# Reshaping a minibinder against phosphoserine phosphatase 1

Our starting design was a 63-residue minibinder that laid three helices against a largely helical surface of phosphoserine phosphatase 1 from Actinomycetota. All structures and binding effects described here were computed, and none was measured.

The target, possibly one domain of the protein: MNAVTRLTLVTHAITDAVQAARFPADEPLNALGRRAADRAAGLPCATHPDLIRLAPELRATETAAALRLPGEIDPALADLHHGRWAGTSMDTVPAEDLTAWLTDPEFRGHGGESLTDLLDRVRAWLDRTVEEPGRIVAVTHPAIARACVLIALDSPARSFWRLDIPPLSVTTLHHRGTGWTVRGTAREL

The starting design: DDDDDDDERREILRRIIRSYLDLIAEAKERGDDEAAKAVFEALEAFMKAMGVSPKDFYLMIMR

Backbone model:
């Protein structure tokens, strides 16, 4: 039995929400994102994955399809839940609320998930994932990749905002029995 | 050339805004709500003076 878990996190390609600085609302990839994902198809993002897991959102499943990564939906890989902000432009959120969101890891003023809520969900997912030795690919969101890195490094939640994880990028973590280590972050495809 | 100046201006603004956010977070961590509010008001005035929209604000922090 392989005692090492090799986790490759692939972030979804560009959507209109990303380009327009809107909070996402399950929109598809846009033309730019589709072209970028098509160009990345055939580039190895993970060698011979034993398991492929997909975030439930359309932007993640369309990215996986373009990269030829067939997998099962895992609800734990869903994006940070933005509540009432979903689908809105960031211009419509008062600066006070945006600042609270960026400075208080327990902020839930939008009615969605706090960063602490996200970290708890992702920690539980990582704990289950270590039960699956081998090569695992997860097609998901920058928020999930950020959370995984913070958990591996035992970093404060507010460091979430210091990780720049772009669309269509690869972050790699390994677990060798005693904990997760970060192998690489945000390698663009 | 104009792209280089915009990048440098954006980087300077990002560093200043990041510093404000750090001070706000630090004040909240020590329970100093009065300091957190005062620093936020300074940040808001700075962003208004520099023409930084909430969209620009978010993009500067995430990039």
């Amino acid at each position: 039995m392989n005692a090492v878990t090799r986790l490759t996190l692939v972030t979804h390609a560009i959507t209109d929400a990303v380009q327009a600085a809107r909070f996402p609302a399950d929109e598809p990839l846009n033309a730019l994102g589709r072209r970028a994902a098509d160009r990345a198809a055939g580039l190895p993002c993970a060698t011979h994955p034993d398991l492929i897991r997909l975030a439930p959102e359309l932007r993640a499943t369309e990215t996986a399809a373009a990269l030829r990564l067939p997998g099962e939906i895992d609800p734990a890989l869903a994006d940070l839940h933005h509540g009432r902000w979903a689908g809105t432009s960031m211009d419509t959120v008062p600066a006070e609320d945006l600042t609270a969101w960026l400075t208080d890891p327990e902020f839930r003023g939008h009615g969605g998930e706090s960063l602490t809520d996200l970290l708890d969900r992702v920690r539980a997912w990582l704990d289950r994932t270590v039960e699956e030795p081998g090569r695992i690919v997860a097609v998901t969101h920058p928020a999930i990749a950020r959370a995984c890195v913070l958990i591996a490094l035992d970093s404060p939640a507010r460091s979430f905002w210091r990780l720049d994880i772009p669309p269509l990028s690869v972050t790699t973590l390994h677990h060798r029995g005693t904990g997760w280590t970060v192998r690489g972050t945000a390698r663009e495809l | 050339d104009d792209d280089d100046d915009d990048d440098e201006r954006r980087e300077i603004l990002r560093r200043i805004i990041r510093s404000y956010l750090d001070l706000i977070a630090e004040a909240k961590e020590r329970g100093d709500d009065e300091a957190a509010k005062a620093v936020f008001e300074a940040l808001e005035a700075f962003m208004k003076a520099m023409g930084v929209s909430p969209k620009d604000f978010y993009l500067m922090i995430m990039r």

The binder's first helix gathered Leu21, Ile24, Ala25 and Lys28 around target Thr103, while its Asp22 and Glu29 formed salt bridges with target Arg162 and Arg158. The second helix rested Phe40 across target Ala95, Glu96 and Thr99. The third presented Phe57, Tyr58, Ile61 and Met62 to a hydrophobic patch made by target Met90, Leu98, Trp101, Leu102 and Trp161.

Each new design was made from, and compared with, the best one so far, which we will call the parent.

## I24Y

Replacing binder Ile24 with tyrosine was expected to leave affinity about the same. The larger ring reached target Thr99 as well as Thr103, and binder Lys55 gained a salt bridge to target Asp91. However, binder Asp22 lost its salt bridge and Lys28 its hydrogen bond, so gains and losses may have cancelled. The parent stayed.

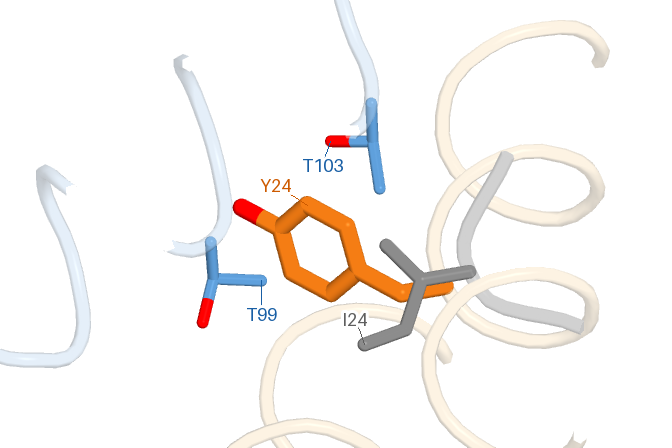
I24Y beside target Thr99 and Thr103, with the old side chain gray, the new one orange and target residues blue. In every panel, a dashed line is a polar contact in that particular model; a bond that most other predictions lack is treated as absent in the text.

## F40Y and R63K

Together, F40Y and R63K were expected to reduce affinity, and neither was kept. Tyrosine's hydroxyl made a hydrogen bond to the backbone of target Glu96, but the ring left target Ala95, and binder Tyr58 lost contact with target Trp101. Binder position 63 only grazed target Asp164 either way. The new bond perhaps failed to repay the lost packing.

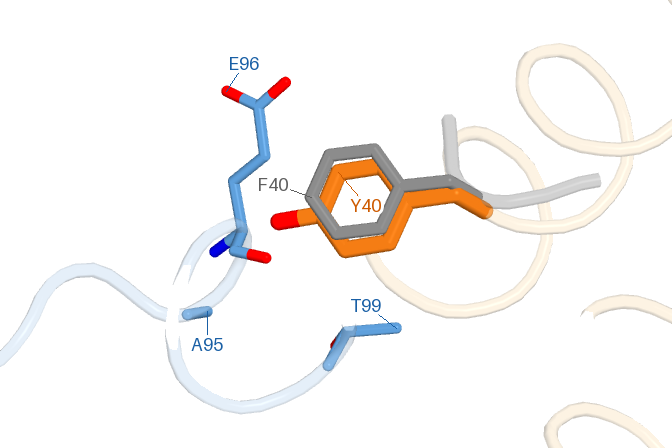
F40Y with target Ala95, Glu96 and Thr99.

## L21R

The replacement L21R, in the first helix, was expected to enhance affinity, and this design became the parent. Like leucine, arginine leaned on target Thr103, although it brought a positive charge near target Arg162, hardly an obvious advantage. The benefit may have arisen elsewhere: binder Ser53 gained a hydrogen bond to target Asp91, and the binder's Phe57 and Tyr58 reached target Thr99 and Leu102, respectively.

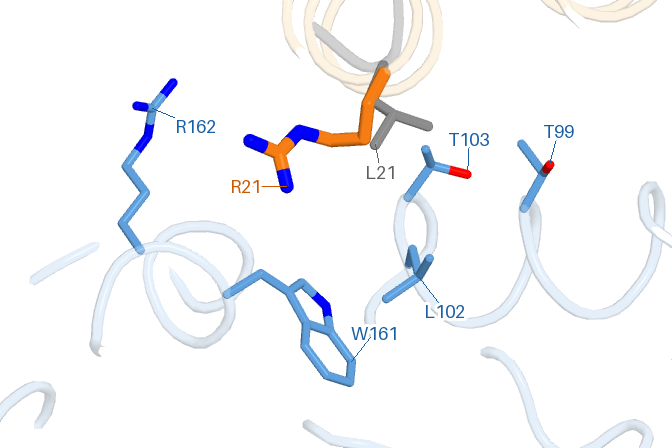
L21R among target Thr99, Leu102, Thr103, Trp161 and Arg162.

## A25S and M62V

A25S and M62V were jointly expected to enhance affinity, and both were carried forward. Serine only brushed target Thr103, where alanine had sat snugly, and binder Arg21 also drew away from that threonine. In the third helix, valine kept methionine's contact with target Trp161. A shorter, stiffer side chain gives up less freedom on binding, but the contacts themselves did not explain the gain.

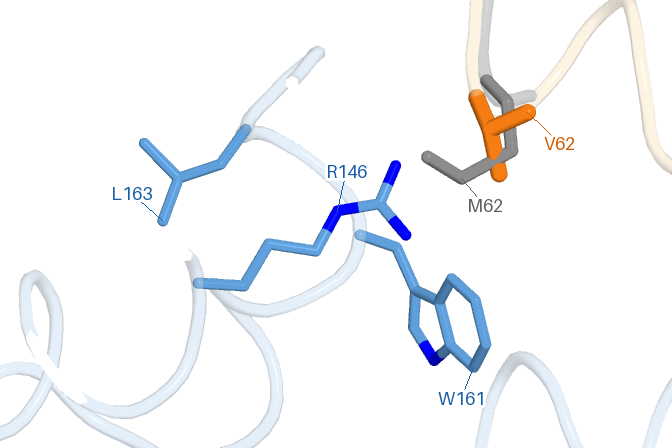
M62V near target Arg146, Trp161 and Leu163.

## F40M, E44V, P54I and V62Y

Combining F40M, E44V, P54I and V62Y was expected to reduce affinity greatly, so the parent stood. In that parent, binder Phe40, Pro54 and Val62 all lay against the target, while Glu44 skimmed target Ala95. The new design could not be placed reliably. Reshaping several packing sites at once may have spoiled the fit, though no single replacement could be blamed.

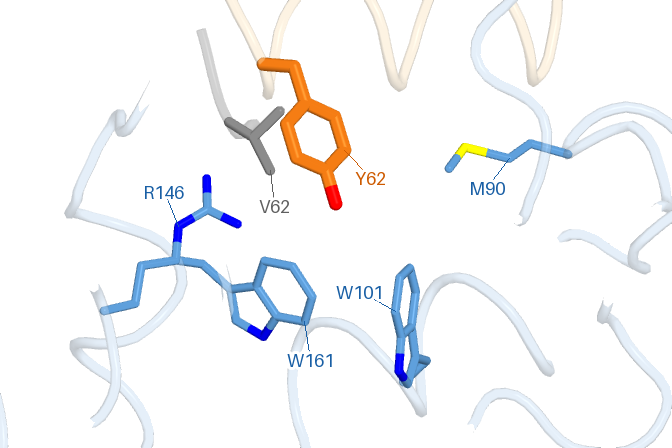
V62Y, laid onto the parent's pose, with target Met90, Trp101, Arg146 and Trp161.

## R18H and F40Y

A design carrying R18H and F40Y was expected to reduce affinity and was dropped. Binder Arg18 had initially bonded to the backbone of target Trp161, but had no stable partner in this parent, and histidine found none. Binder Tyr40 kept phenylalanine's contacts and again bonded to the backbone of target Glu96, while binder Arg21 returned to target Thr103. These apparent gains left the decline unexplained.

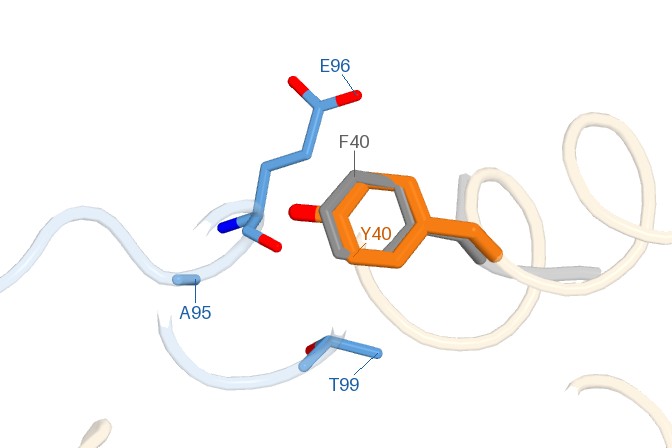
F40Y beside target Ala95, Glu96 and Thr99.

## R18H and E41D

Pairing R18H with E41D was also expected to reduce affinity, and the parent remained. Neither position held a lasting contact with the target before or after, and binder Arg21 again met target Thr103. Histidine and aspartate generally favor helices less than arginine and glutamate do, so the cost may have lain within the binder.

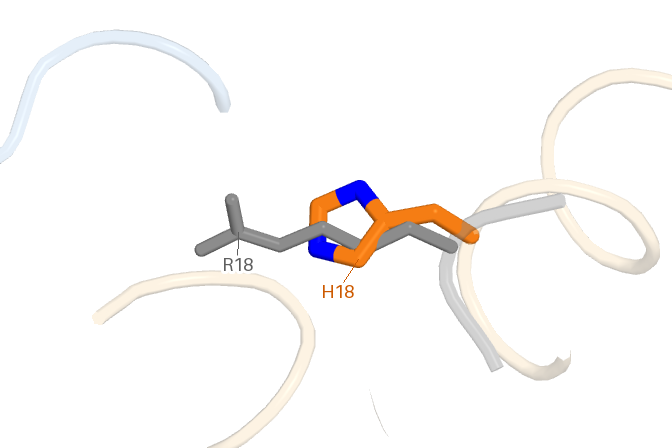
R18H, with no target residue close enough to be drawn.

## I61P

Putting proline in place of binder Ile61 was expected to reduce affinity sharply, and it was not retained. Isoleucine had nestled against target Leu102, whereas the proline design had no dependable binding pose. Proline lacks the backbone amide hydrogen that a helix uses, so it plausibly distorted the third helix besides removing a hydrophobic contact.

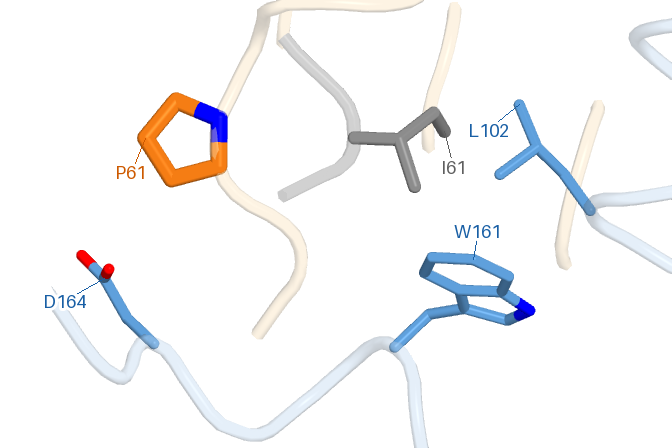
I61P, laid onto the parent's pose, near target Leu102, Trp161 and Asp164.

## K37R

With K37R, expected affinity hardly moved, and the parent was kept. This replacement in the second helix preserved the positive charge, and neither side chain engaged the target consistently.

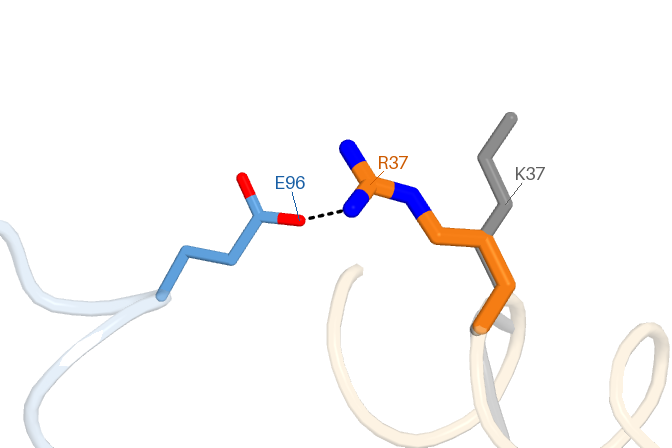
K37R with target Glu96.

## R18H and P54L

R18H with P54L was expected to reduce affinity by a wide margin, and both were discarded. At the start of the third helix, proline had rested on target Asp91, but leucine met target Leu98 instead. The hydrogen bonds from binder Ser53 and the Lys55 backbone to that aspartate disappeared, as did binder Glu29's packing against target Arg158.

New contacts appeared too. Binder His18 touched target Trp161 and Arg162, and binder Arg21 bonded to the target backbone at Leu102 and Arg158. They apparently did not compensate, which suggested that the arrangement around target Asp91 mattered.

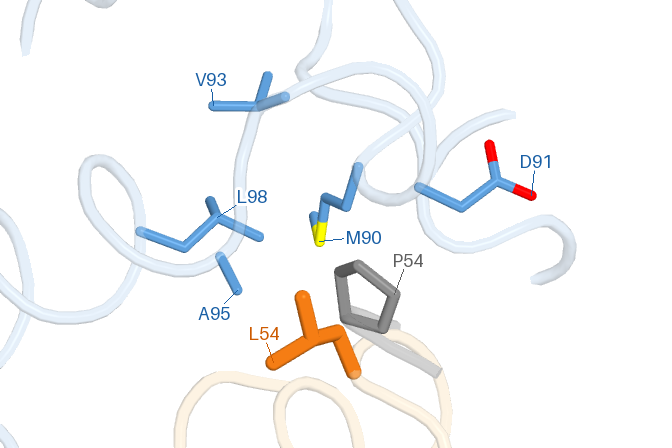
P54L among target Met90, Asp91, Val93, Ala95 and Leu98.

## I24L and E29N

The first-helix replacements I24L and E29N were expected to reduce affinity substantially, leaving the parent in place. Leucine touched target Thr103, as isoleucine had. Glutamate had both lain along target Arg158 and paired with its charge, whereas neutral asparagine offered only a hydrogen bond. Losing that salt bridge was a plausible cause, although neither replacement was tried alone.

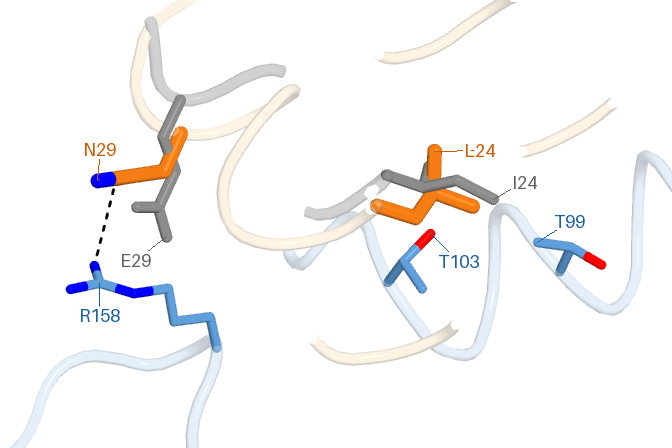
I24L and E29N with target Thr99, Thr103 and Arg158.

## R14K

Little change in affinity was expected from R14K, which was not carried forward. Neither basic side chain made a persistent target contact from this spot in the first helix. Binder Leu59 lost touch with target Ala21, apparently at little cost.

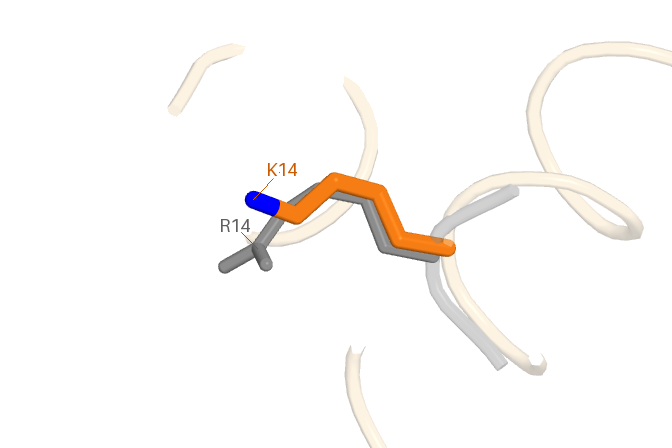
R14K, with no target residue near enough to be drawn.

## F40H

On its own, F40H was expected to reduce affinity greatly, so phenylalanine stayed. Histidine still met target Glu96 and Thr99 but lost Ala95, and binder Glu29 no longer lay along target Arg158. Here we could assign the effect to one position. Histidine is smaller and more polar, and this face of the target helix seemed to prefer a wholly nonpolar ring.

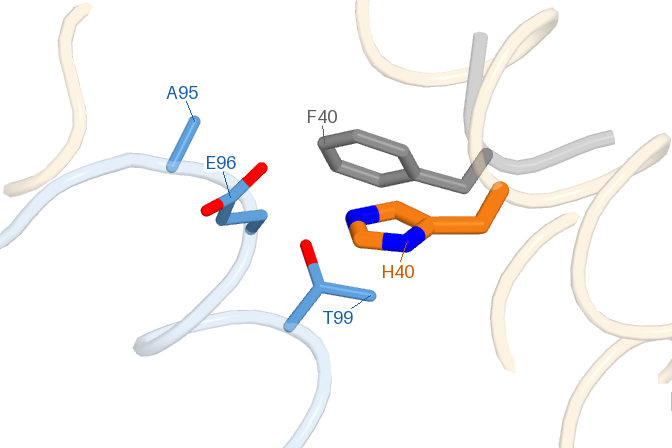
F40H beside target Ala95, Glu96 and Thr99.

## I12R, R14K, K28V and A36R

Taken together, I12R, R14K, K28V and A36R were expected to enhance affinity, and all four entered the new parent. Binder positions 12 and 14 had no regular target contact before or after. At binder position 28, lysine's hydrogen bond and packing with target Thr103 gave way to valine resting on target Asp104. Binder Arg36 formed a salt bridge with target Glu96, where alanine had lacked a partner.

Meanwhile, binder Ile24 reached target Thr99, and binder Ser53 lost its bond to target Asp91, so that bond seemed dispensable. The new charge pair was an attractive explanation, but the credit belonged to the group.

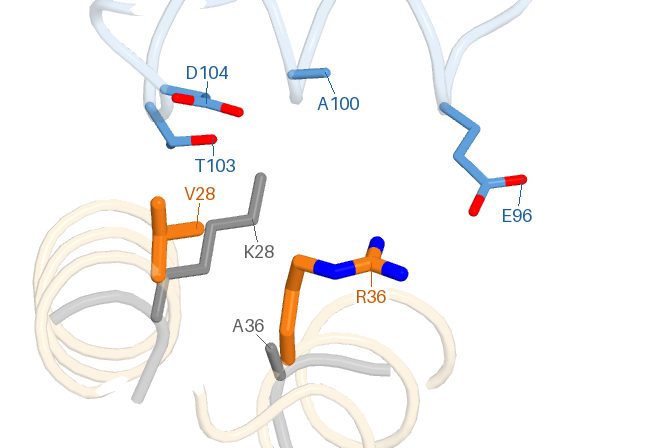
K28V and A36R with target Glu96, Ala100, Thr103 and Asp104.

## F40Y and R63L

F40Y combined with R63L was expected to reduce affinity severely, and the parent held. Binder Phe40 had covered its usual patch, while the terminal Arg63 had only skimmed target Val18 and Asp164. No trustworthy pose emerged to explain the loss. Every design containing Tyr40 had fared worse than its parent, though always with another replacement alongside.

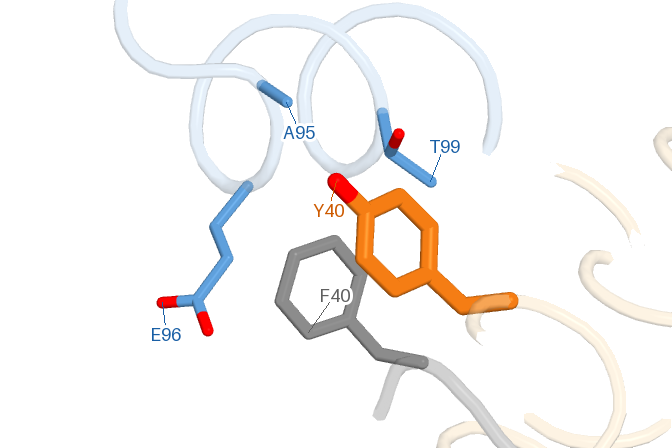
F40Y with target Ala95, Glu96 and Thr99.

## R21L and S25A

R21L and S25A restored two starting residues and were expected to reduce affinity greatly, so neither was adopted. Both side chains settled back against target Thr103. Binder Val62 also reached target Leu102, and binder Arg63 bonded to the backbone of target Val18.

However, the binder's Lys55 backbone lost its bond to target Asp91, and the binder's Phe57 and Tyr58 let go of target Thr99 and Leu102. Those aromatic contacts had arrived with L21R, suggesting that the first helix influenced how the third was seated.

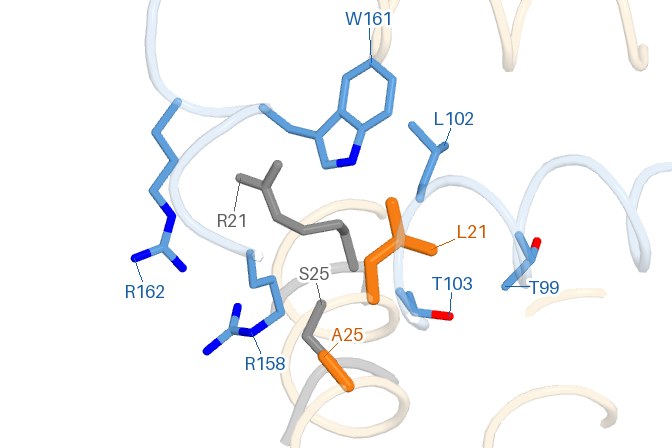
R21L and S25A among target Thr99, Leu102, Thr103, Arg158, Trp161 and Arg162.

## I12R, R14K, L21R, A25S, K28V, A36R and M62V

The best design overall carried these seven replacements. Together they were expected to enhance affinity greatly over the start, and the interface was predicted with confidence.

Its sequence: DDDDDDDERRERLKRIIRSYRDLISEAVERGDDEARKAVFEALEAFMKAMGVSPKDFYLMIVR

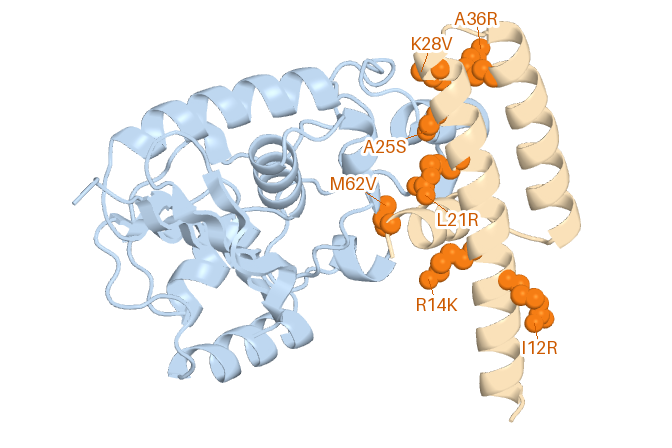
The whole final complex, with the target pale blue, the binder pale orange and side chains that differ from the start as orange spheres.

So what did this target want from a binder? The predictions favored a hydrophobic center: aromatic Phe57 and Tyr58 and aliphatic Ile61 from the binder around target Leu102, with compact Val62 against target Trp161. They favored phenylalanine at binder position 40, spanning target Ala95, Glu96 and Thr99, and binder Pro54 and the Lys55 backbone beside target Asp91.

Around that center, they favored complementary charges, with binder Asp22, Glu29 and Arg36 facing target Arg162, Arg158 and Glu96. Nonpolar binder Ile24 and Val28 covered target Thr99, Thr103 and Asp104, while binder Arg21 and Ser25 were preferred as a pair over leucine and alanine, despite touching the target less.

The predictions argued against proline at binder position 61 and a polar ring at 40. Less certainly, because those replacements came with others, they also argued against histidine at 18, replacing Pro54 or removing the charge of Glu29.